# Shaping a minibinder against a YCII-related protein

The target is a YCII-related domain-containing protein from Pseudomonadota.

Target sequence: MQYVIVARDAPSALERRLAARGTHMEGIRARKQVGEIVDGGAILDEDGHMVGSIVMCEFPDRASLDAYLADEIYAREKIWDDIQIYPFRRVDWSALMGQTV

Starting binder sequence: SELERLFADLDREQVKLERLLREVAGAATSPSSPFGQAADLTRSMLGVVAHIKKMLRRNGSPANVAFYRRAFDRQVRQHRADVRRALQ

Folding the sequences together gives this model.
């Protein structure tokens, strides 16, 4: 099942986010390799400062998504203070771009 | 069971990766050398194996086994191709 996570940082979280980035990226690496995390990035404000994250992901079930969030340092340390999760369906680009009829 | 077979395959691959890592790390003159790059790729793949085992220990349902079987088989192929490319 596919999900999108829309997370917003706590108002004064930027220093804590930067300090935790290494751990966050290590947790992301294996999850990207196994196909749990598909894509994502930082939400920026008008001045280009990081204020949140978007994570597009795919998990076998919701319990696996919950396990990700339990391990995610940005969630554990309350760097993300608002986490919204939506069921999500990505465009199947291979099927769309490969169609001949 | 499919879960037991996947764990057995993960264990066999882990042994192979640990042996390979000792060989290429022992031969590496720097992280950027061909053997250094092969060592980094192999450490990354050991991380994948460890992650899959952790997830299957949490939930060994058929859907999880199928998901991680596909991921494991893909990553085995990718790791072998990447190491071959690094070593020429």
């Amino acid at each position: 099942m596919q999900y999108v996570i829309v997370a917003r940082d706590a108002p004064s979280a930027l220093e804590r986010r930067l300090a935790a980035r290494g751990t966050h990226m290590e947790g992301i690496r294996a999850r990207k390799q196994v196909g749990e995390i598909v894509d994502g990035g930082a939400i920026l404000d008008e001045d280009g400062h990081m204020v949140g994250s978007i994570v597009m992901c795919e998990f076998p079930d919701r319990a696996s998504l919950d396990a990700y969030l339990a391990d995610e340092i940005y969630a554990r340390e309350k760097i993300w203070d608002d986490i919204q999760i939506y069921p999500f369906r990505r465009v199947d680009w291979s099927a769309l771009m490969g169609q001949t009829v | 069971s499919e879960l037991e077979r996947l764990f057995a395959d993960l264990d066999r691959e882990q042994v192979k990766l640990e042996r390979l890592l000792r060989e290429v790390a022992g031969a590496a003159t720097s992280p950027s050398s061909p053997f250094g790059q092969a060592a980094d790729l192999t450490r990354s793949m050991l991380g994948v194996v460890a992650h899959i085992k952790k997830m299957l220990r949490r939930n060994g349902s058929p859907a999880n086994v199928a998901f991680y079987r596909r991921a494991f088989d893909r990553q085995v192929r990718q790791h072998r191709a990447d190491v071959r490319r690094a070593l020429q």

The structures and effects on binding described here are a computational model's informed guesses, not measurements.

## Around target Q33, V34 and P60

In the binder's third helix, N64 rests against target P60 and A71 against target V34. What happens if both grow, with N64->M and A71->W?

The pair is predicted to be severely damaging compared with the starting design. The binder can no longer be placed reliably on the target. Tryptophan may be too large for the space alanine occupies, but the methionine could share the blame.

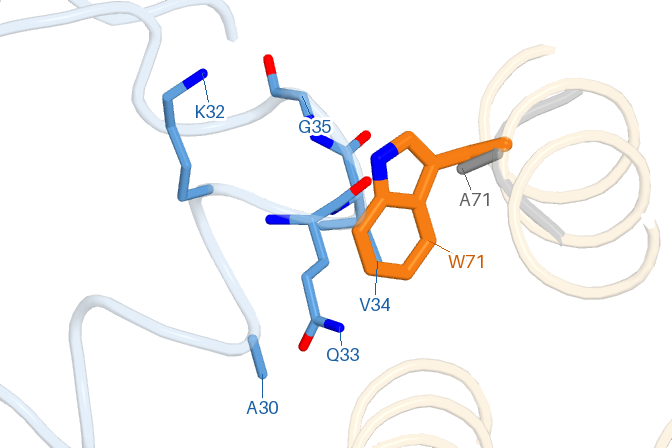
Binder A71->W is overlaid on the earlier design's pose, with the old side chain gray, the new one orange, and target A30, K32, Q33, V34 and G35 blue. Only one of the repeated predictions is pictured each time, with dashes for its possible hydrogen bonds; the discussion ignores those that don't recur across predictions.

Binder S44 hydrogen-bonds to target Q33, while binder Q75 lies against that residue and bonds to its backbone. How does the design fare with S44->G and Q75->R?

These changes are expected to hurt. R75 keeps the backbone bond but loses the packing, and G44 hardly reaches Q33. Hydrogen bonds from binder N59 to target D61 and from binder R74 to the Q33 backbone also disappear. A looser hold on Q33 is a plausible cause, and glycine may also destabilize the second helix.

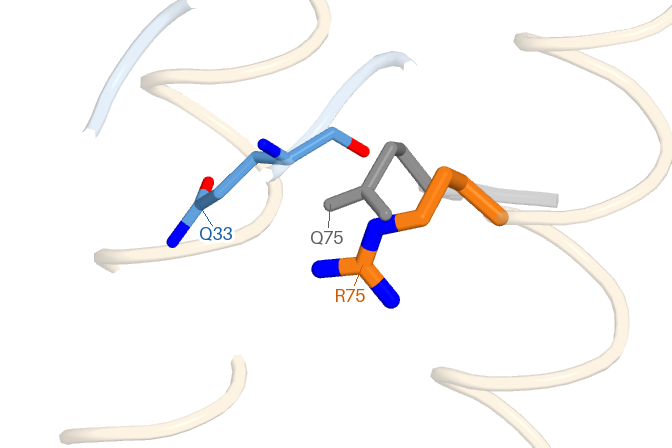
Binder Q75->R is shown beside target Q33.

Binder I52 makes a hydrophobic contact with target V34. What does an aromatic ring do here, through I52->F?

It is predicted to be highly damaging, and no dependable arrangement of the complex emerges. Both side chains are hydrophobic, so the likely problem is shape: the broad, rigid ring may not fit beside V34.

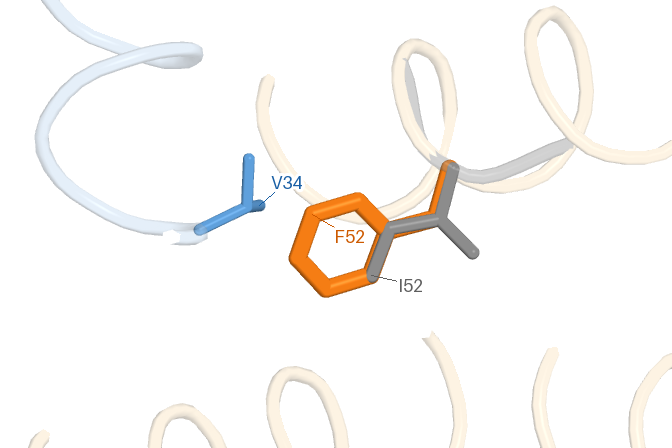
Binder I52->F is overlaid on the earlier design's pose next to target V34.

Binder A63 only grazes target P60, whereas binder F67 lies across target E36 and P60. What follows from enlarging one and shrinking the other, with A63->L and F67->V?

The combination is expected to hurt badly, leaving the binder's position uncertain. Valine probably cannot cover the surface that the ring covers, although this design cannot separate that loss from the leucine's effect.

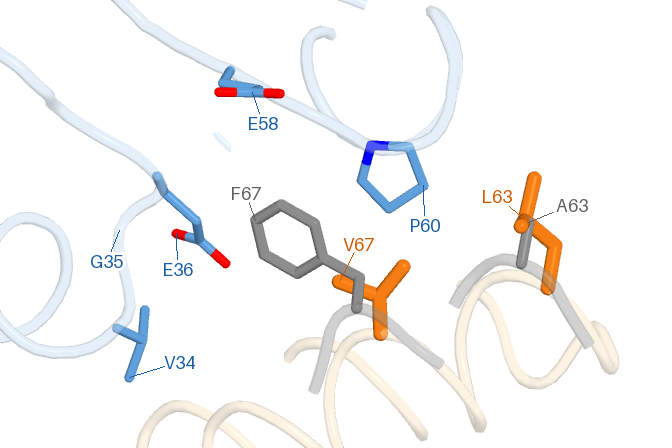
Binder F67->V and A63->L appear with target V34, G35, E36, E58 and P60.

Return to binder I52, against target V34, and binder N64, against target P60. What would you expect from I52->T with N64->H?

The pair is predicted to be tolerated, with no gain, so it is not carried forward. T52 scarcely meets V34. H64 stays against P60 and adds a hydrogen bond to target S64, while binder N59 loses its bond to target D61. Position 52 seems to accept a smaller side chain more readily than a larger one.

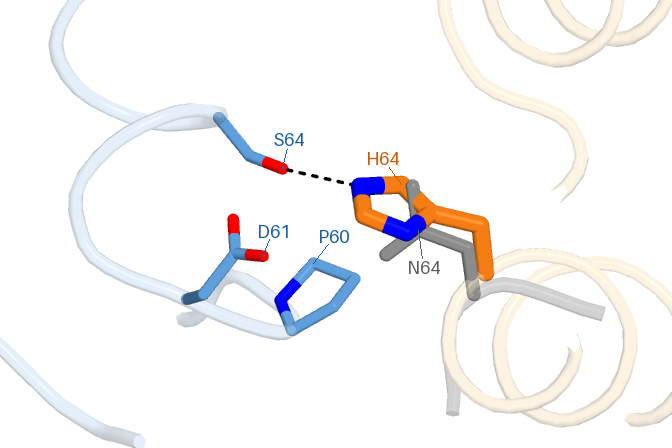
Binder N64->H is shown with target P60, D61 and S64.

## The target's acidic residues D71 and E36

Binder R58 forms a salt bridge with target D71 but also sits near the positive charge of target R31. Binder A71 touches target V34. Where do R58->Y and A71->V lead?

Together they are predicted to be very damaging, and the complex is too uncertain for its contacts to be read. Losing the salt bridge may matter, as may crowding by valine. Both designs that enlarge binder A71 fare poorly, but each carries another change.

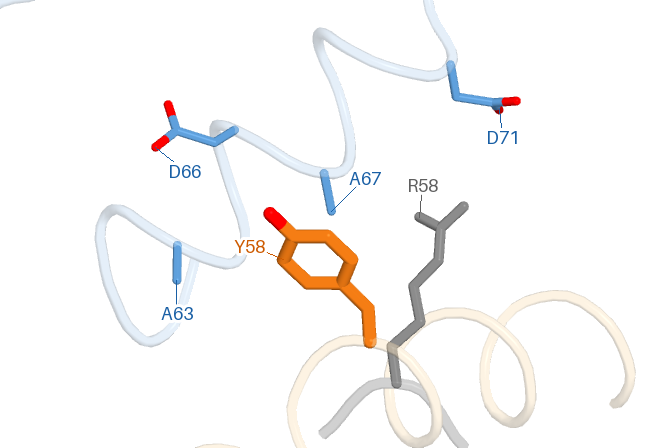
Binder R58->Y appears with target A63, D66, A67 and D71.

Binder F67 covers target E36 and P60, and its neighbor Y68 both leans on E36 and hydrogen-bonds to it. What if both become leucine, through F67->L and Y68->L?

This is expected to hurt greatly, and the binder finds no convincing placement. Leucine is hydrophobic but offers neither a flat face nor a hydroxyl, which suggests that this patch needs more than a greasy surface.

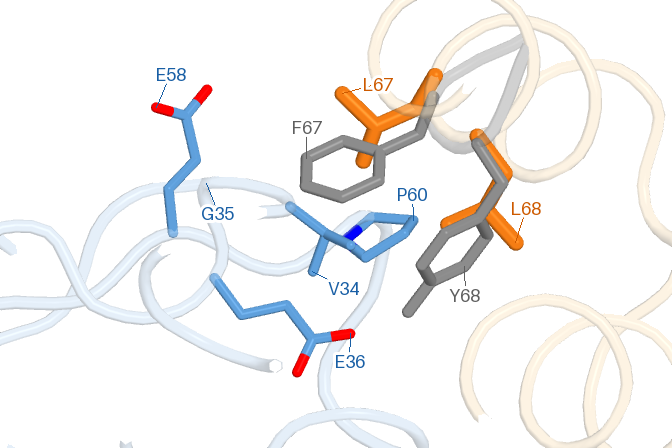
Binder F67->L and Y68->L are overlaid on the earlier design's pose near target V34, G35, E36, E58 and P60.

## Beside the target's P60 and D61 loop

Binder A63 sits at the fringe, just brushing target P60. Does adding a hydroxyl with A63->S make a difference?

The change is predicted to be neutral and is set aside. Serine makes the same glancing contact, probably too remote for its hydroxyl to find a partner.

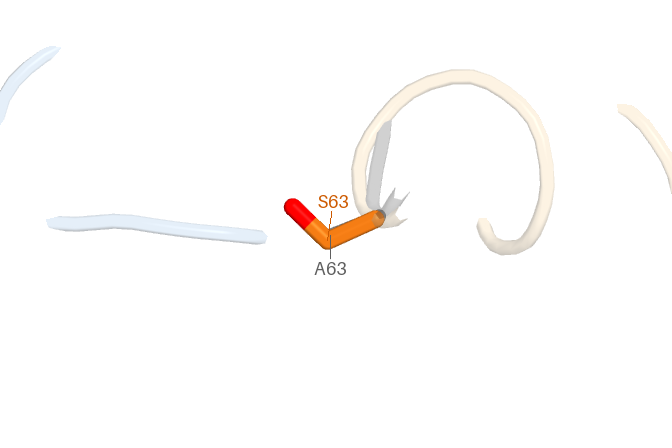
Binder A63->S is shown with no target residue near enough to draw.

What does N64->H do by itself, at the binder position that rests on target P60?

It is predicted to be tolerated without helping, so the starting sequence remains the best design so far. Histidine again keeps the P60 contact and bonds to target S64, while the bond from binder N59 to target D61 goes. The gain and loss may cancel. The matching outcome also suggests that I52->T costs little in the earlier pairing.

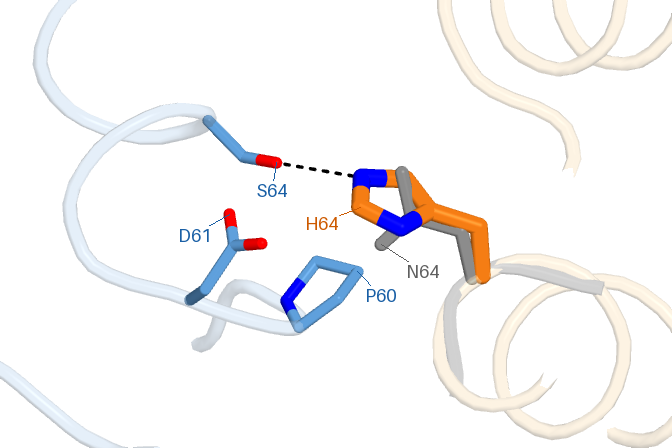
Binder N64->H appears beside target P60, D61 and S64.

N59, in the loop between the binder's second and third helices, hydrogen-bonds to target D61, and binder A63 skims target P60. How do N59->V and A63->Q turn out?

They are predicted to be advantageous, and both enter the best design so far. V59 gives up the hydrogen bond and settles against target A63, while Q63 only brushes P60 and D61. Binder R58 also no longer sits close to target R31. The new hydrophobic contact and reduced repulsion could explain the gain, though neither change is tested alone.

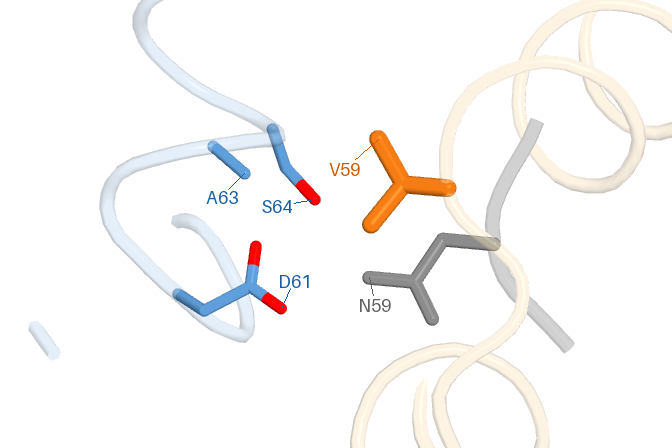
Binder N59->V is shown with target D61, A63 and S64.

## Target E36 and the neighboring helix

Binder Y68 presses against target E36 and donates a hydrogen bond to it. What happens when Y68->K offers that glutamate a positive charge?

Lysine is expected to hurt. It does form a salt bridge with E36, and binder R58 gains packing against target D71, but binder M55 loses contact with target S64. The charge pair apparently cannot make up for a ring that supplies both packing and a well-placed hydroxyl.

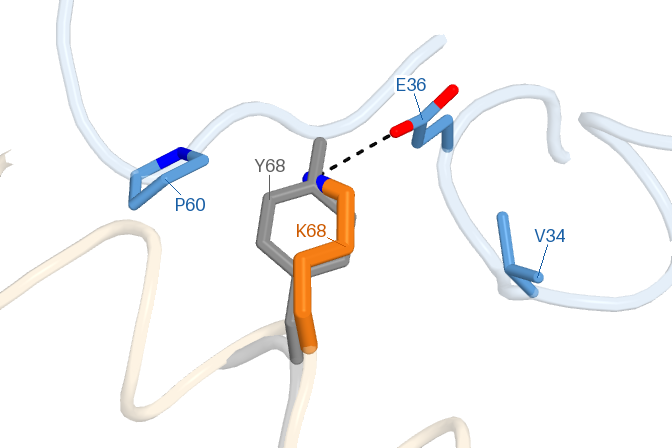
Binder Y68->K appears with target V34, E36 and P60.

Next door, binder F67 spans target E36 and P60. What comes of a larger ring, F67->W?

This change is expected to help, and it joins the best design so far. W67 retains those contacts and extends over target G35, although binder R74 loses its bond to the backbone of target Q33. Glycine leaves the backbone exposed, which probably suits tryptophan's broad face.

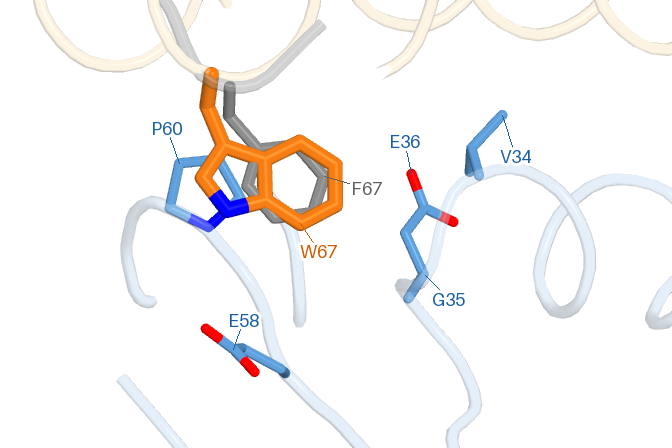
Binder F67->W is shown with target V34, G35, E36, E58 and P60.

Binder M55 lies against S64 and A67 on a target helix. How does a ring fare there, with M55->Y?

It is predicted to be severely damaging, with no trustworthy placement of the binder. Flexible methionine can presumably bend into a space that rigid tyrosine cannot.

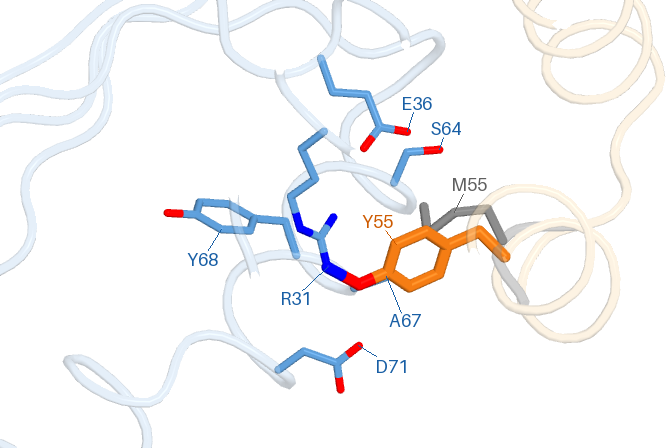
Binder M55->Y appears among target R31, E36, S64, A67, Y68 and D71.

## Across the site, from target R29 to A63

Binder S44 hydrogen-bonds to target Q33. In the best design so far, binder N64 touches target P60 and also bonds to target S64. What is the effect of S44->D with N64->A?

The pair is predicted to be advantageous, and both changes are kept. D44 trades the Q33 bond for a salt bridge with target R29. A64 loses the S64 bond but stays against P60. Binder S61 now bonds to target D61, and binder Y68 reaches P60. The charge pairing may contribute, as may a closer fit around the small, helix-favoring alanine, but their shares cannot be separated.

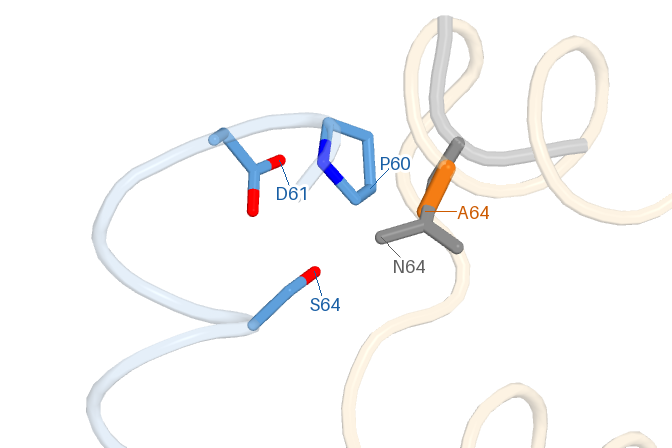
Binder N64->A is shown with target P60, D61 and S64.

Binder W67 now covers target G35, E36, E58 and P60. What does a branched aliphatic side chain do in its place, through W67->I?

It is expected to hurt a great deal. I67 reaches only P60, binder Y68 loses its own P60 contact, and binder R74 shifts its hydrogen bond from the backbone of target V34 to that of Q33. Wide aromatic coverage seems to be what counts, consistent with the earlier designs containing valine or leucine here.

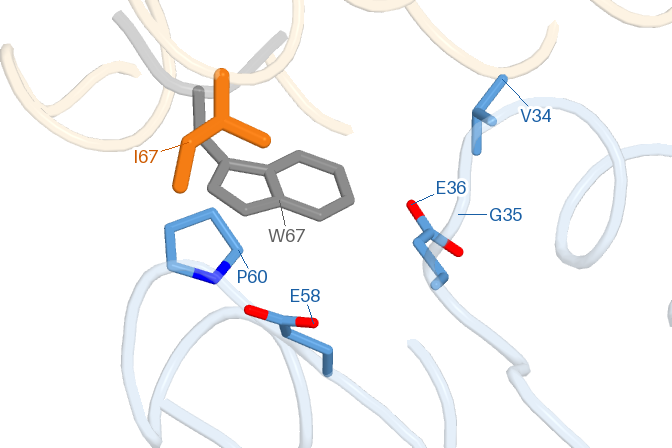
Binder W67->I appears with target V34, G35, E36, E58 and P60.

Binder V48 rests on target Q33, and binder V59 on target A63. What if both turn polar, with V48->S and V59->R?

The result is predicted to be damaging. S48 hydrogen-bonds to Q33, and R59 keeps the A63 contact while lying against target D61 and forming a salt bridge with it. However, binder S61 loses its bond to D61, binder H51 parts from target A30, and binder A71 from target V34. The new polar contacts seem to come at the expense of the surrounding fit, and either change could be responsible.

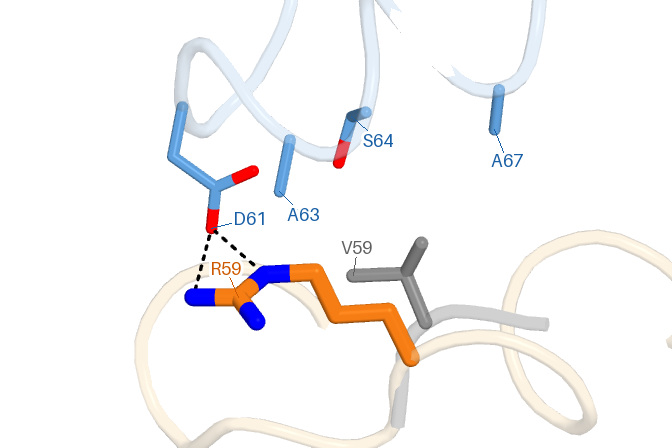
Binder V59->R is shown with target D61, A63, S64 and A67.

## The interface as a whole

The best design overall carries S44->D, N59->V, A63->Q, N64->A and F67->W. Together they are predicted to be strongly advantageous over the start, and the interface is modelled with confidence.

Final binder sequence: SELERLFADLDREQVKLERLLREVAGAATSPSSPFGQAADLTRDMLGVVAHIKKMLRRVGSPQAVAWYRRAFDRQVRQHRADVRRALQ

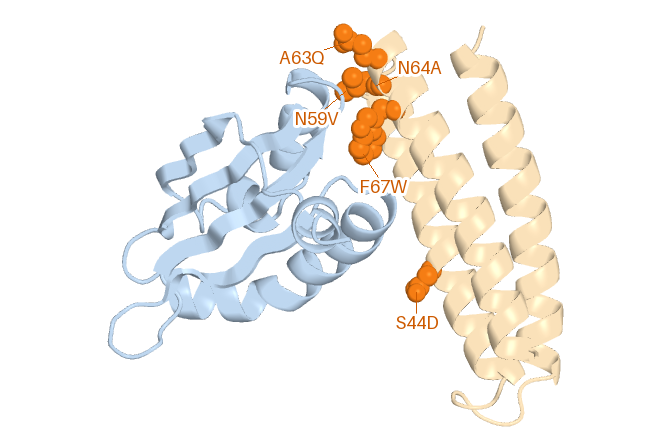
The final complex is shown with the target pale blue, the binder pale orange and the side chains that differ from the start as orange spheres.

The predictions favor aromatic side chains over the target patch formed by G35, E36, E58 and P60: tryptophan at binder position 67, and tyrosine at 68 for both packing and a hydrogen bond. Binder H51, never varied, also bonds to target E36 and nestles against target A30, R31 and V34.

Around this center, the favored design matches charges, with binder D44 facing target R29 and binder K54 and R58 facing target D71. Binder R74 and Q75 bond to the target backbone at V34 and Q33. Small or aliphatic binder side chains fill the remaining space: V48, I52, M55, V59, A64 and A71. Support for several of these choices comes only from paired changes.

The predictions argue most clearly against bulky rings at binder positions 52 and 55, and against removing the rings at 67 and 68. More tentatively, they discourage enlarging binder A71 or adding a hydrogen bond or salt bridge at the cost of close packing.